Student: The target is a ROK family protein from Nocardia, or possibly one domain of it: MTVLALEIGAAGFAASRVAAGIGTRDIRRIPVPADGVWDACRDLLLDVAGDDEITAVGIACPSPIDRSGGVVAPAGITQWHGGFGIVAAVRRLFPVAIVRMASDGLCLTLAE

The starting binder is an antibody Fv: VH: EVQLQQSGTVLARPGTSVKMSCKASGYDLKKYYIHWVKQRPGQGLEWIGSIFTTRSIINYKQKFKGKAKLTAVTSASTAYMEVNSLTNEDSAVYYCTRENFELGFDYWGQGTLVTVSA VL: DIQMTQTTSSLSASLGDRVTIGCRASQDIYKFLNWYQQKPDGAVRLLIYYANRLASGVPSRFSGSGSGTHFSLTISNLEQEDIGTYFCHQDLGLPLTFGSGTKLEIK

The two are predicted to dock like this:
């Protein structure tokens, strides 16, 4: 049973496994690529997930367009102007997982 | 140029299986989902399932679980669908199509006609 | 499952007409709605994605609109090559589902 955290920001993507009750993480970061932005984010998530069954994914993004629909348009990601359905995209990767936009709870950069 | 080339027409007897292919060219098969869509004569489009070869992520519409089997050979840039226990209800055109989420199904194969008759 | 409804099964229109094809979702799908054209020979192509974005190589006389549960495809200045069947498609959630299609014929 593994939970993932994904943080989306102007400098790029950060992802980690979140161990229940422990808080130990190995945070992996990538910059926003010139093209294939979702491809890079997807590969990051799959790489962090490894062979584990993912039961939940928390997503933090500072500027969502529509939090209830899981649509984001972060300022630093020009390919996602007009909105990108990050929650729906992540559900496609992990269909049995609960996927939610975090309001204040899952911030990977707080540990830095 | 992105292309999905599907295998040719199949004439099959009831109770047998058919395995059809979808060869991808012009892009890396590992970067996109391949979806399979059924269309019976004079009918609309029905989603069967999808495969994403990275980590073998496979999804089926419930009615096709156990009926259809999706596979791929990445080194050959080819996705496959096998349909077992054929009946007349399986007579259809089967399309493969690709998805990079948020762009819809942006490229379609030409379809494979399967006709099941005694 | 998310049901997609196209209540009009066929339309007949004249060259140069403006045609609107409707599509409804059984629940809020935001803008996760695509439109496809199937030509009489069976070839399928993407026309519109994300409700209102024109796919590459598609003429600007095609446009999409709507969000939530109500969507439409508009073809302005209808041309002979527009003969075919038009399907809406939701890609918000599994299973992915299509409308039943609207067949467009030219008088």
């Amino acid at each position: 049973m593994t939970v993932l955290a994904l943080e989306i920001g102007a400098a790029g993507f950060a992802a980690s496994r979140v161990a229940a009750g422990i808080g130990t993480r190995d945070i992996r970061r990538i910059p926003v690529p010139a093209d294939g932005v979702w491809d890079a984010c997807r590969d990051l998530l799959l790489d962090v997930a490894g062979d584990d069954e993912i039961t939940a994914v928390g997503i933090a993004c500072p500027s969502p367009i529509d939090r209830s629909g899981g649509v984001v348009a972060p300022a630093g990601i020009t390919q996602w102007h007009g909105g990108f359905g990050i929650v729906a995209a992540v559900r496609r990767l992990f269909p049995v997982a609960i996927v939610r936009m975090a309001s204040d709870g899952l911030c990977l950069t707080l540990a830095e | 140029e992105v292309q999905l080339q599907q295998s040719g027409t199949v004439l099959a007897r009831p109770g047998t299986s058919v395995k059809m292919s979808c060869k991808a060219s012009g892009y890396d098969l590992k970067k996109y989902y391949i979806h399979w869509v059924k269309q019976r004569p004079g009918q609309g489009l029905e989603w069967i399932g999808s495969i994403f070869t990275t980590r073998s992520i496979i999804n089926y519409k419930q009615k096709f679980k156990g009926k259809a089997k999706l596979t791929a050979v990445t080194s050959a840039s080819t996705a496959y669908m096998e349909v077992n226990s054929l009946t007349n209800e399986d007579s259809a055109v089967y399309y493969c199509t690709r998805e990079n989420f948020e762009l819809g199904f942006d490229y379609w194969g030409q379809g494979t006609l399967v006709t099941v008759s005694a | 499952d998310i049901q997609m409804t196209q209540t009009t099964s066929s339309l007949s229109a004249s060259l140069g007409d403006r045609v609107t094809i409707g599509c409804r979702a059984s629940q809020d799908i935001y803008k996760f709605l695509n439109w496809y054209q199937q030509k009489p020979d069976g070839a399928v192509r993407l026309l519109i994605y994300y409700a209102n974005r024109l796919a590459s190589g598609v003429p600007s006389r095609f446009s999409g609109s709507g969000s939530g549960t109500h969507f439409s495809l508009t073809i302005s200045n209808l041309e002979q090559e527009d003969i075919g069947t038009y399907f809406c498609h939701q890609d918000l959630g599994l299973p992915l589902t299509f409308g039943s299609g609207t067949k467009l014929e030219i008088k």

Where do they meet?

Tutor: All structures and outcomes here are computed predictions, not measurements. Numbering is sequential along each chain; binder residues are marked VH or VL, and unmarked residues are the target's.

Two target helices offer L46 and R92. VH F52, T54 and R55 gather around L46. R92 forms a salt bridge with VH E99 and lies against VH Y33 and F101. The VL loops reach neighbouring target loops, around G69, G82 and G85.

Student: What happens with VH Y33R + VL L92I?

Tutor: The pair is predicted to be damaging. VH Y33, in CDR-H1, rests against R92 and hydrogen-bonds to its backbone, while VL L92 has no consistent contact. The variant has no reliably placed complex. An arginine beside R92 could be repelled, but neither mutation can be blamed separately.

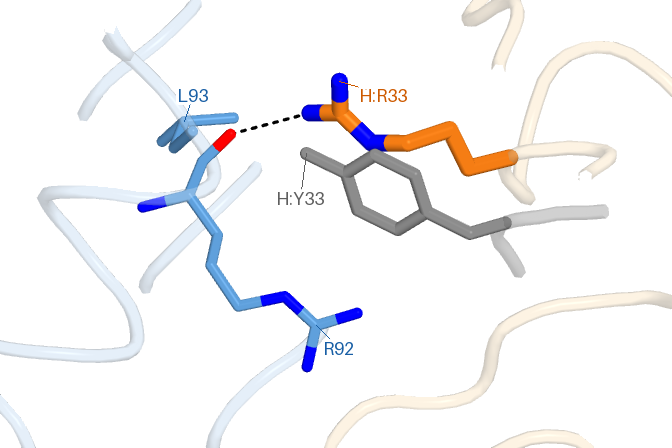
VH Y33R near target R92 and L93, with the old side chain gray, the new one orange and target residues blue. Throughout, dashed lines are the polar contacts of just the one model drawn; the text goes by what most predictions agree on, which may be fewer bonds.

Student: And VH F52Y?

Tutor: This is predicted to be damaging too. The phenylalanine, in CDR-H2, lies against L46. A hydroxyl may suit that nonpolar contact poorly, though the variant's placement is too uncertain to tell.

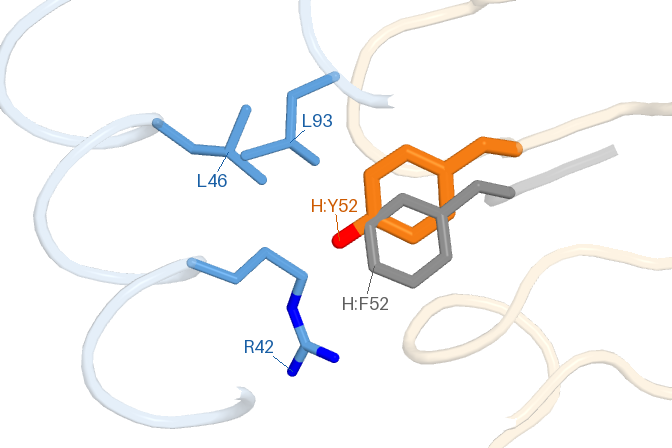
VH F52Y beside target R42, L46 and L93.

Student: What about VH K31S + VL L96W?

Tutor: Together they are predicted to be damaging. The backbone of VH K31 hydrogen-bonds to R42, and VL L96, in CDR-L3, just grazes R92. Tryptophan might crowd that spot, but with two mutations and no trustworthy structure, the cause stays open.

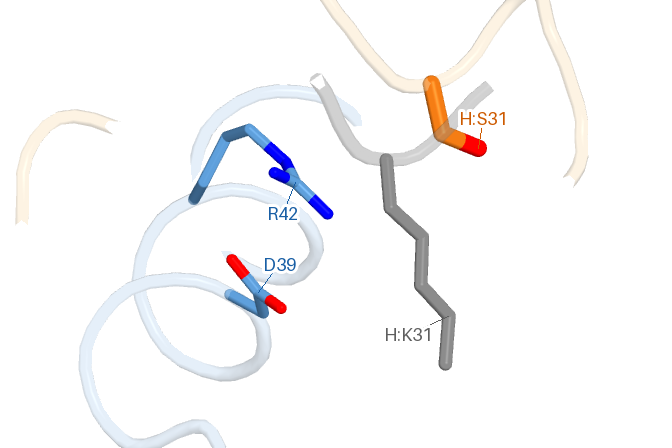
VH K31S with target D39 and R42.

Student: How does VH F52L fare?

Tutor: Leucine is predicted to be damaging, and no dependable binding arrangement emerges. Since both tyrosine and leucine fall short, the contact with L46 may need a ring that is entirely nonpolar.

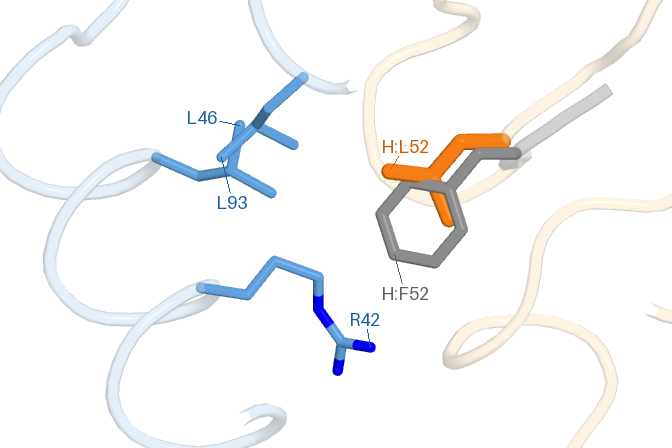
VH F52L near target R42, L46 and L93.

Student: What does VL F32H do?

Tutor: It is predicted to be advantageous. In CDR-L1, the phenylalanine sits against G85 and A88. Histidine instead meets F84 and hydrogen-bonds to the backbone of G85. Glycine leaves its backbone accessible, so a ring with polar nitrogens plausibly fits this loop better. This variant replaces the start as the best design so far.

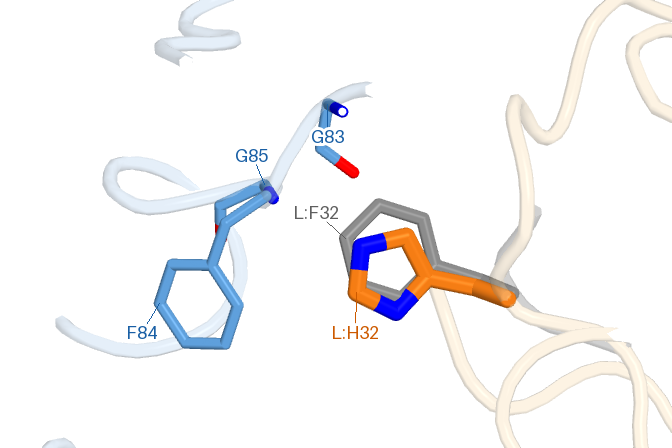
VL F32H at target G83, F84 and G85, with the old binder laid onto the new pose.

Student: On that background, what about VL Y50H?

Tutor: The mutation is predicted to be tolerated, with no clear gain, and is not kept. The CDR-L2 tyrosine hydrogen-bonds to the backbones of W80, H81 and G83; histidine retains only the H81 bond. New contacts elsewhere, including VH E102 against V37 and Q79, may offset the loss.

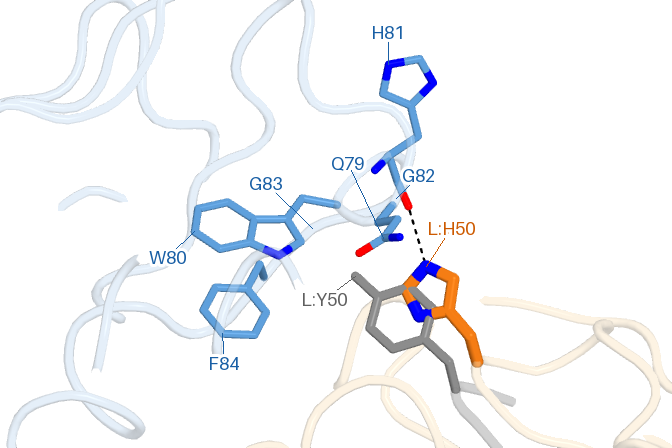
VL Y50H along the target loop from Q79 to F84.

Student: And VH Y32R + VH I57L?

Tutor: They are predicted to be tolerated, leaving the best design so far unchanged. At VH 32, a hydrogen bond to D39 becomes a salt bridge, but the arginine also approaches the positive R42, and VH K31 loses its salt bridge to D43. At VH 57, leucine touches L93 as well as the original partner, P95. These gains and costs may cancel.

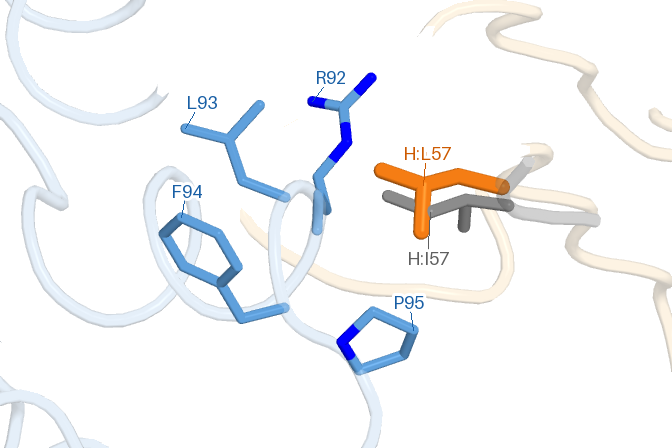
VH I57L beside target R92, L93, F94 and P95.

Student: What comes of VH R55Q + VL Y50W?

Tutor: That combination is predicted to be damaging. VH R55 lies against L46 and F94 and hydrogen-bonds to the backbones of G50 and D52, whereas glutamine finds no lasting partner. Tryptophan at VL 50 trades the tyrosine's backbone bonds for contact with V71. Both chains lose polar links to target loops, and either loss could matter.

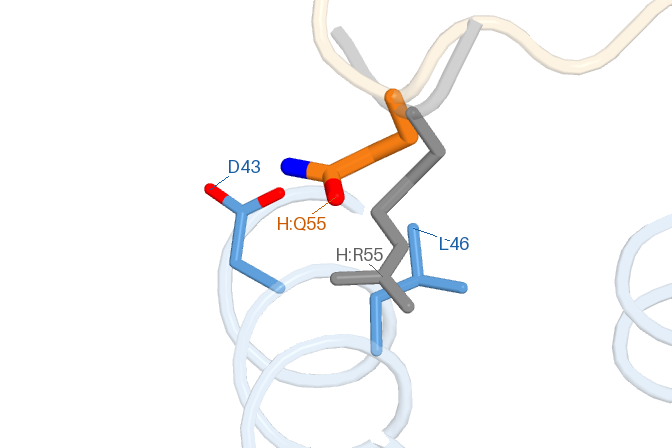
VH R55Q near target D43 and L46, with the old binder superimposed on the new pose.

Student: How about VH F101E?

Tutor: Glutamate is predicted to be advantageous, and it joins VL F32H in the best design so far. The CDR-H3 phenylalanine contacts W38, F84, A89 and R92, while glutamate only brushes W38 and F84, so local packing does not explain the gain. The benefit may lie elsewhere: VH F52 now meets R42, VH N59 bonds to the backbone of R92, and VL Y30 reaches I65, although some other contacts disappear.

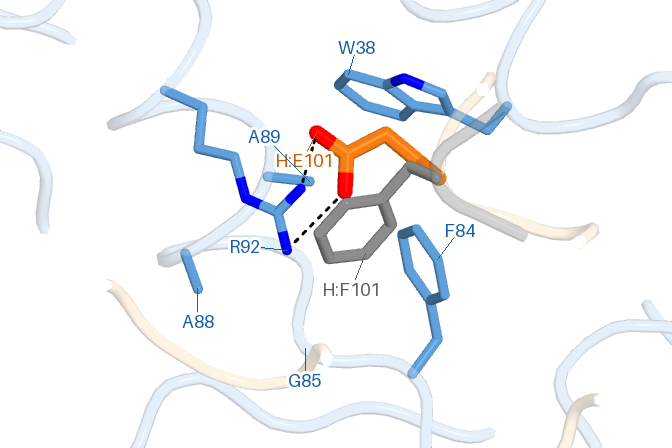
VH F101E among target W38, F84, A89 and R92.

Student: What about VH T54V + VL L96F?

Tutor: This pair is predicted to be advantageous, and both mutations are carried forward. Valine keeps threonine's contact with L46 while replacing a hydroxyl with a methyl, a sensible match for leucine. At VL 96, a marginal touch on R92 becomes real packing, and aromatic rings often pair well with arginine. Either mutation, or both, could supply the gain.

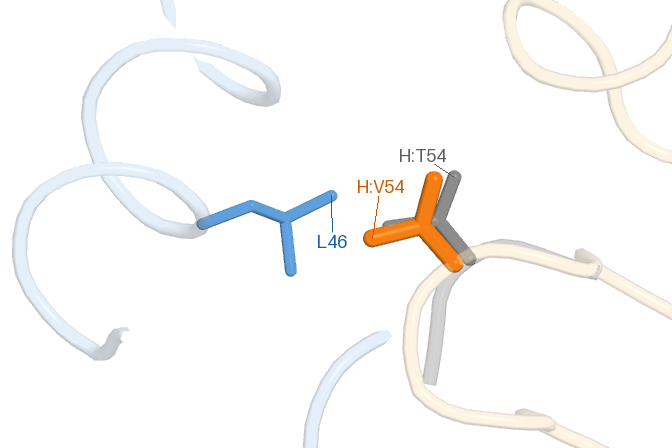
VH T54V next to target L46.

Student: What does VH I57L do alone in this design?

Tutor: Here it is predicted to be severely damaging. Both isomers contact L93 and P95, so their direct contacts offer no explanation. Nearby, VH N59 loses its bond to the R92 backbone, which may contribute. The same mutation is tolerated alongside VH Y32R in an earlier background, so its effect seems to depend on context.

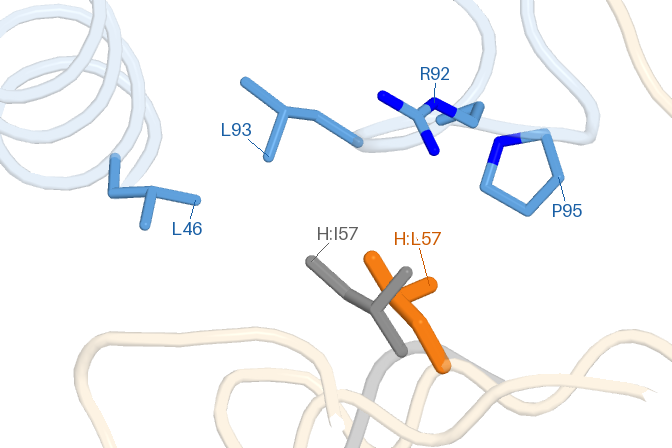
VH I57L with target L46, R92, L93 and P95.

Student: And VH R55T?

Tutor: Threonine is predicted to be strongly damaging. It touches L46 but gives up arginine's hydrogen bonds to the G50 and D52 backbones, and VH V54 loses contact with L46. Arginine's length and its ability to donate bonds to carbonyls are probably what this loop needs.

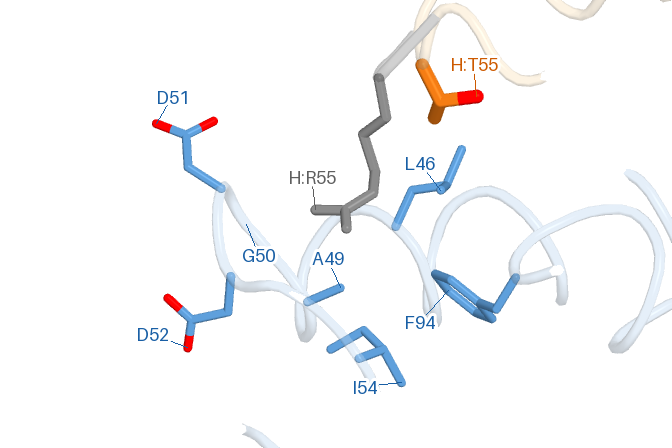
VH R55T near target L46, G50 and D52.

Student: How does VH R55Y + VL Y30F turn out?

Tutor: It is also predicted to be highly damaging. Tyrosine at VH 55 behaves like threonine: it meets L46, the backbone bonds vanish, and VH V54 comes off L46. Phenylalanine at VL 30 stays against I65 and V71 and touches D66, but lacks the hydroxyl to bond with it. Its share of the harm is unclear.

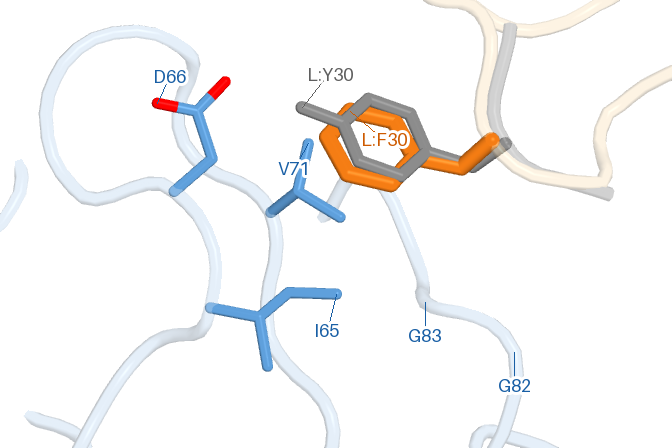
VL Y30F beside target I65, D66 and V71.

Student: What happens with VH E101F?

Tutor: The reversal is predicted to be damaging. In the best design so far, the glutamate hydrogen-bonds to the G36 backbone and lies against G36 and D39, despite the latter's like charge. Phenylalanine contacts W38, R42, A89, R92 and L93, but the binder shifts, separating VH F52 from R42, VH I57 from L93 and VH N59 from R92. The ring's packing may come at the expense of CDR-H2's fit.

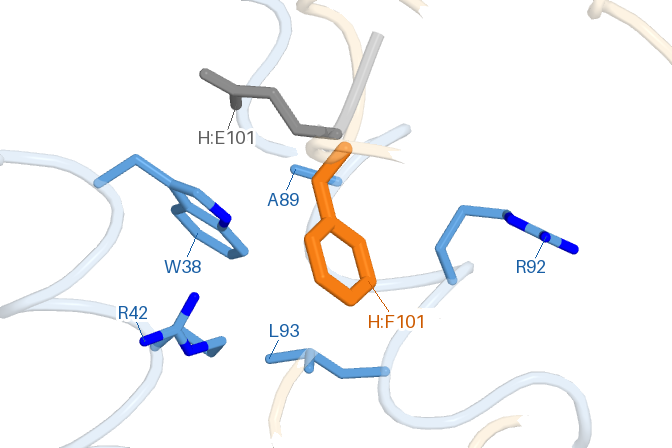
VH E101F among target W38, R42, A89, R92 and L93, with the old binder overlaid on the new pose.

Student: And VH Y33L + VL L94I?

Tutor: These are predicted to be very damaging. Leucine at VH 33 loses the tyrosine's hold on R92, while VL 94 touches R92 with either side chain. That points toward the missing ring, though no variant tests it alone.

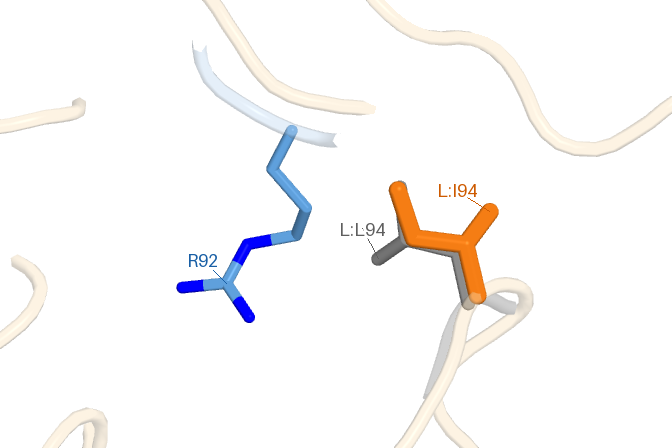
VL L94I beside target R92.

Student: What about VH R55L + VL R53I?

Tutor: The two are predicted to be severely damaging. VH R55 bonds to the backbones of G50 and D52, and VL R53, in CDR-L2, to those of T78 and Q79. The variant cannot be placed with confidence, but neither hydrocarbon side chain could make such bonds, which is a likely cause.

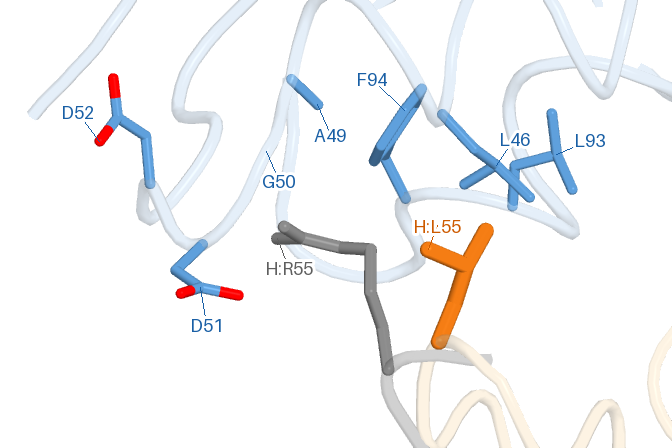
VH R55L near target L46, G50 and D52, with the variant laid onto the earlier design's pose.

Student: How does VL L92Y do?

Tutor: It is predicted to be damaging. The CDR-L3 leucine only skims G85 and A88, whereas tyrosine bonds to the G69 backbone and rests on V71. However, VH I57 loses P95 and VH E101 loses G36, suggesting that a new grip on one side loosens the other.

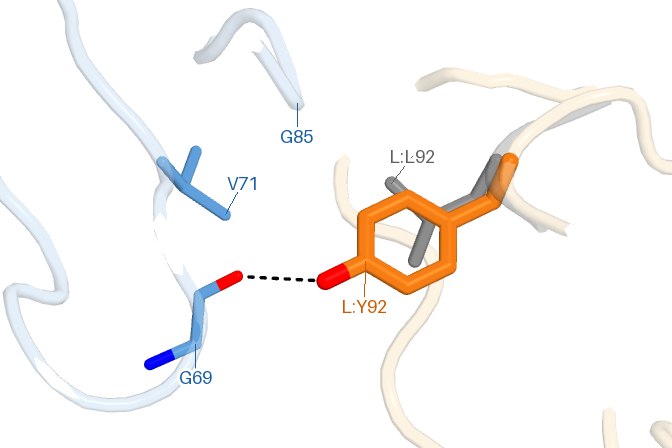
VL L92Y with target G69, V71 and G85.

Student: And VL Y30I?

Tutor: Isoleucine is predicted to be strongly damaging. The tyrosine covers I65 and V71 and hydrogen-bonds to D66; its replacement touches only V71 and G83. VL H32 also loses its bond to the G83 backbone, and VL Y50 its bond to that of W80. The tyrosine may therefore help seat its neighbours.

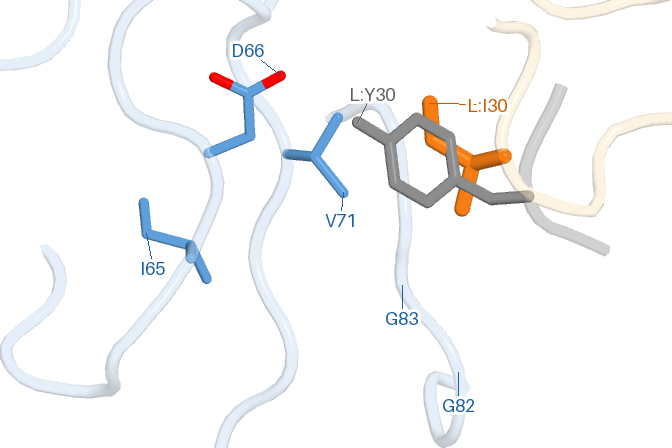
VL Y30I near target I65, D66, V71 and G83.

Student: Which design is best overall?

Tutor: It carries VH T54V + VH F101E + VL F32H + VL L96F. It is predicted to be far better than the start, with a confidently modelled interface: VH: EVQLQQSGTVLARPGTSVKMSCKASGYDLKKYYIHWVKQRPGQGLEWIGSIFTVRSIINYKQKFKGKAKLTAVTSASTAYMEVNSLTNEDSAVYYCTRENEELGFDYWGQGTLVTVSA VL: DIQMTQTTSSLSASLGDRVTIGCRASQDIYKHLNWYQQKPDGAVRLLIYYANRLASGVPSRFSGSGSGTHFSLTISNLEQEDIGTYFCHQDLGLPFTFGSGTKLEIK

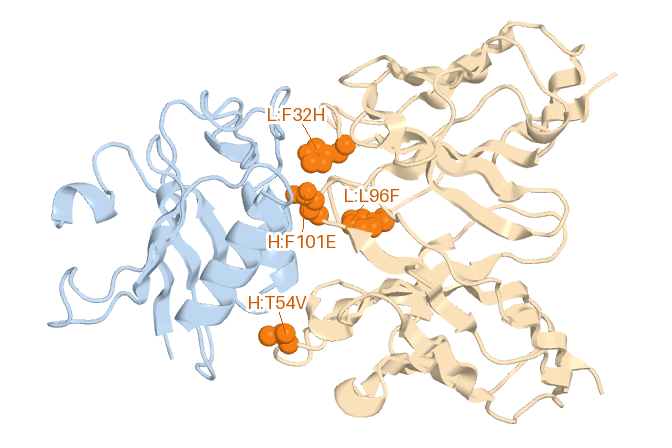
The whole final complex, with the target pale blue, the binder pale orange and side chains that differ from the start as orange spheres.

Student: What does this target want from a binder?

Tutor: On the helices, the predictions favor close packing: VH F52 and V54 against L46, and VH I57 against L93 and the adjacent P95. Around R92 they favor VH Y33, VL L94 and VL F96, with VH E99 supplying the opposite charge and VH N59 bonding to the backbone.

On the loops, they favor side chains that hydrogen-bond to backbone: VH R55 at G50 and D52, VH E101 at G36, and VL H32, Y50 and R53 along T78 to G85. VL Y30 adds a ring for I65 and V71 and a hydroxyl for D66.

They disfavor replacing VH R55, VH F52 or VL Y30, and probably VH Y33, and even VH I57L can be costly. They also argue against phenylalanine at VH 101 or tyrosine at VL 92, where added local contacts come with losses elsewhere in the interface.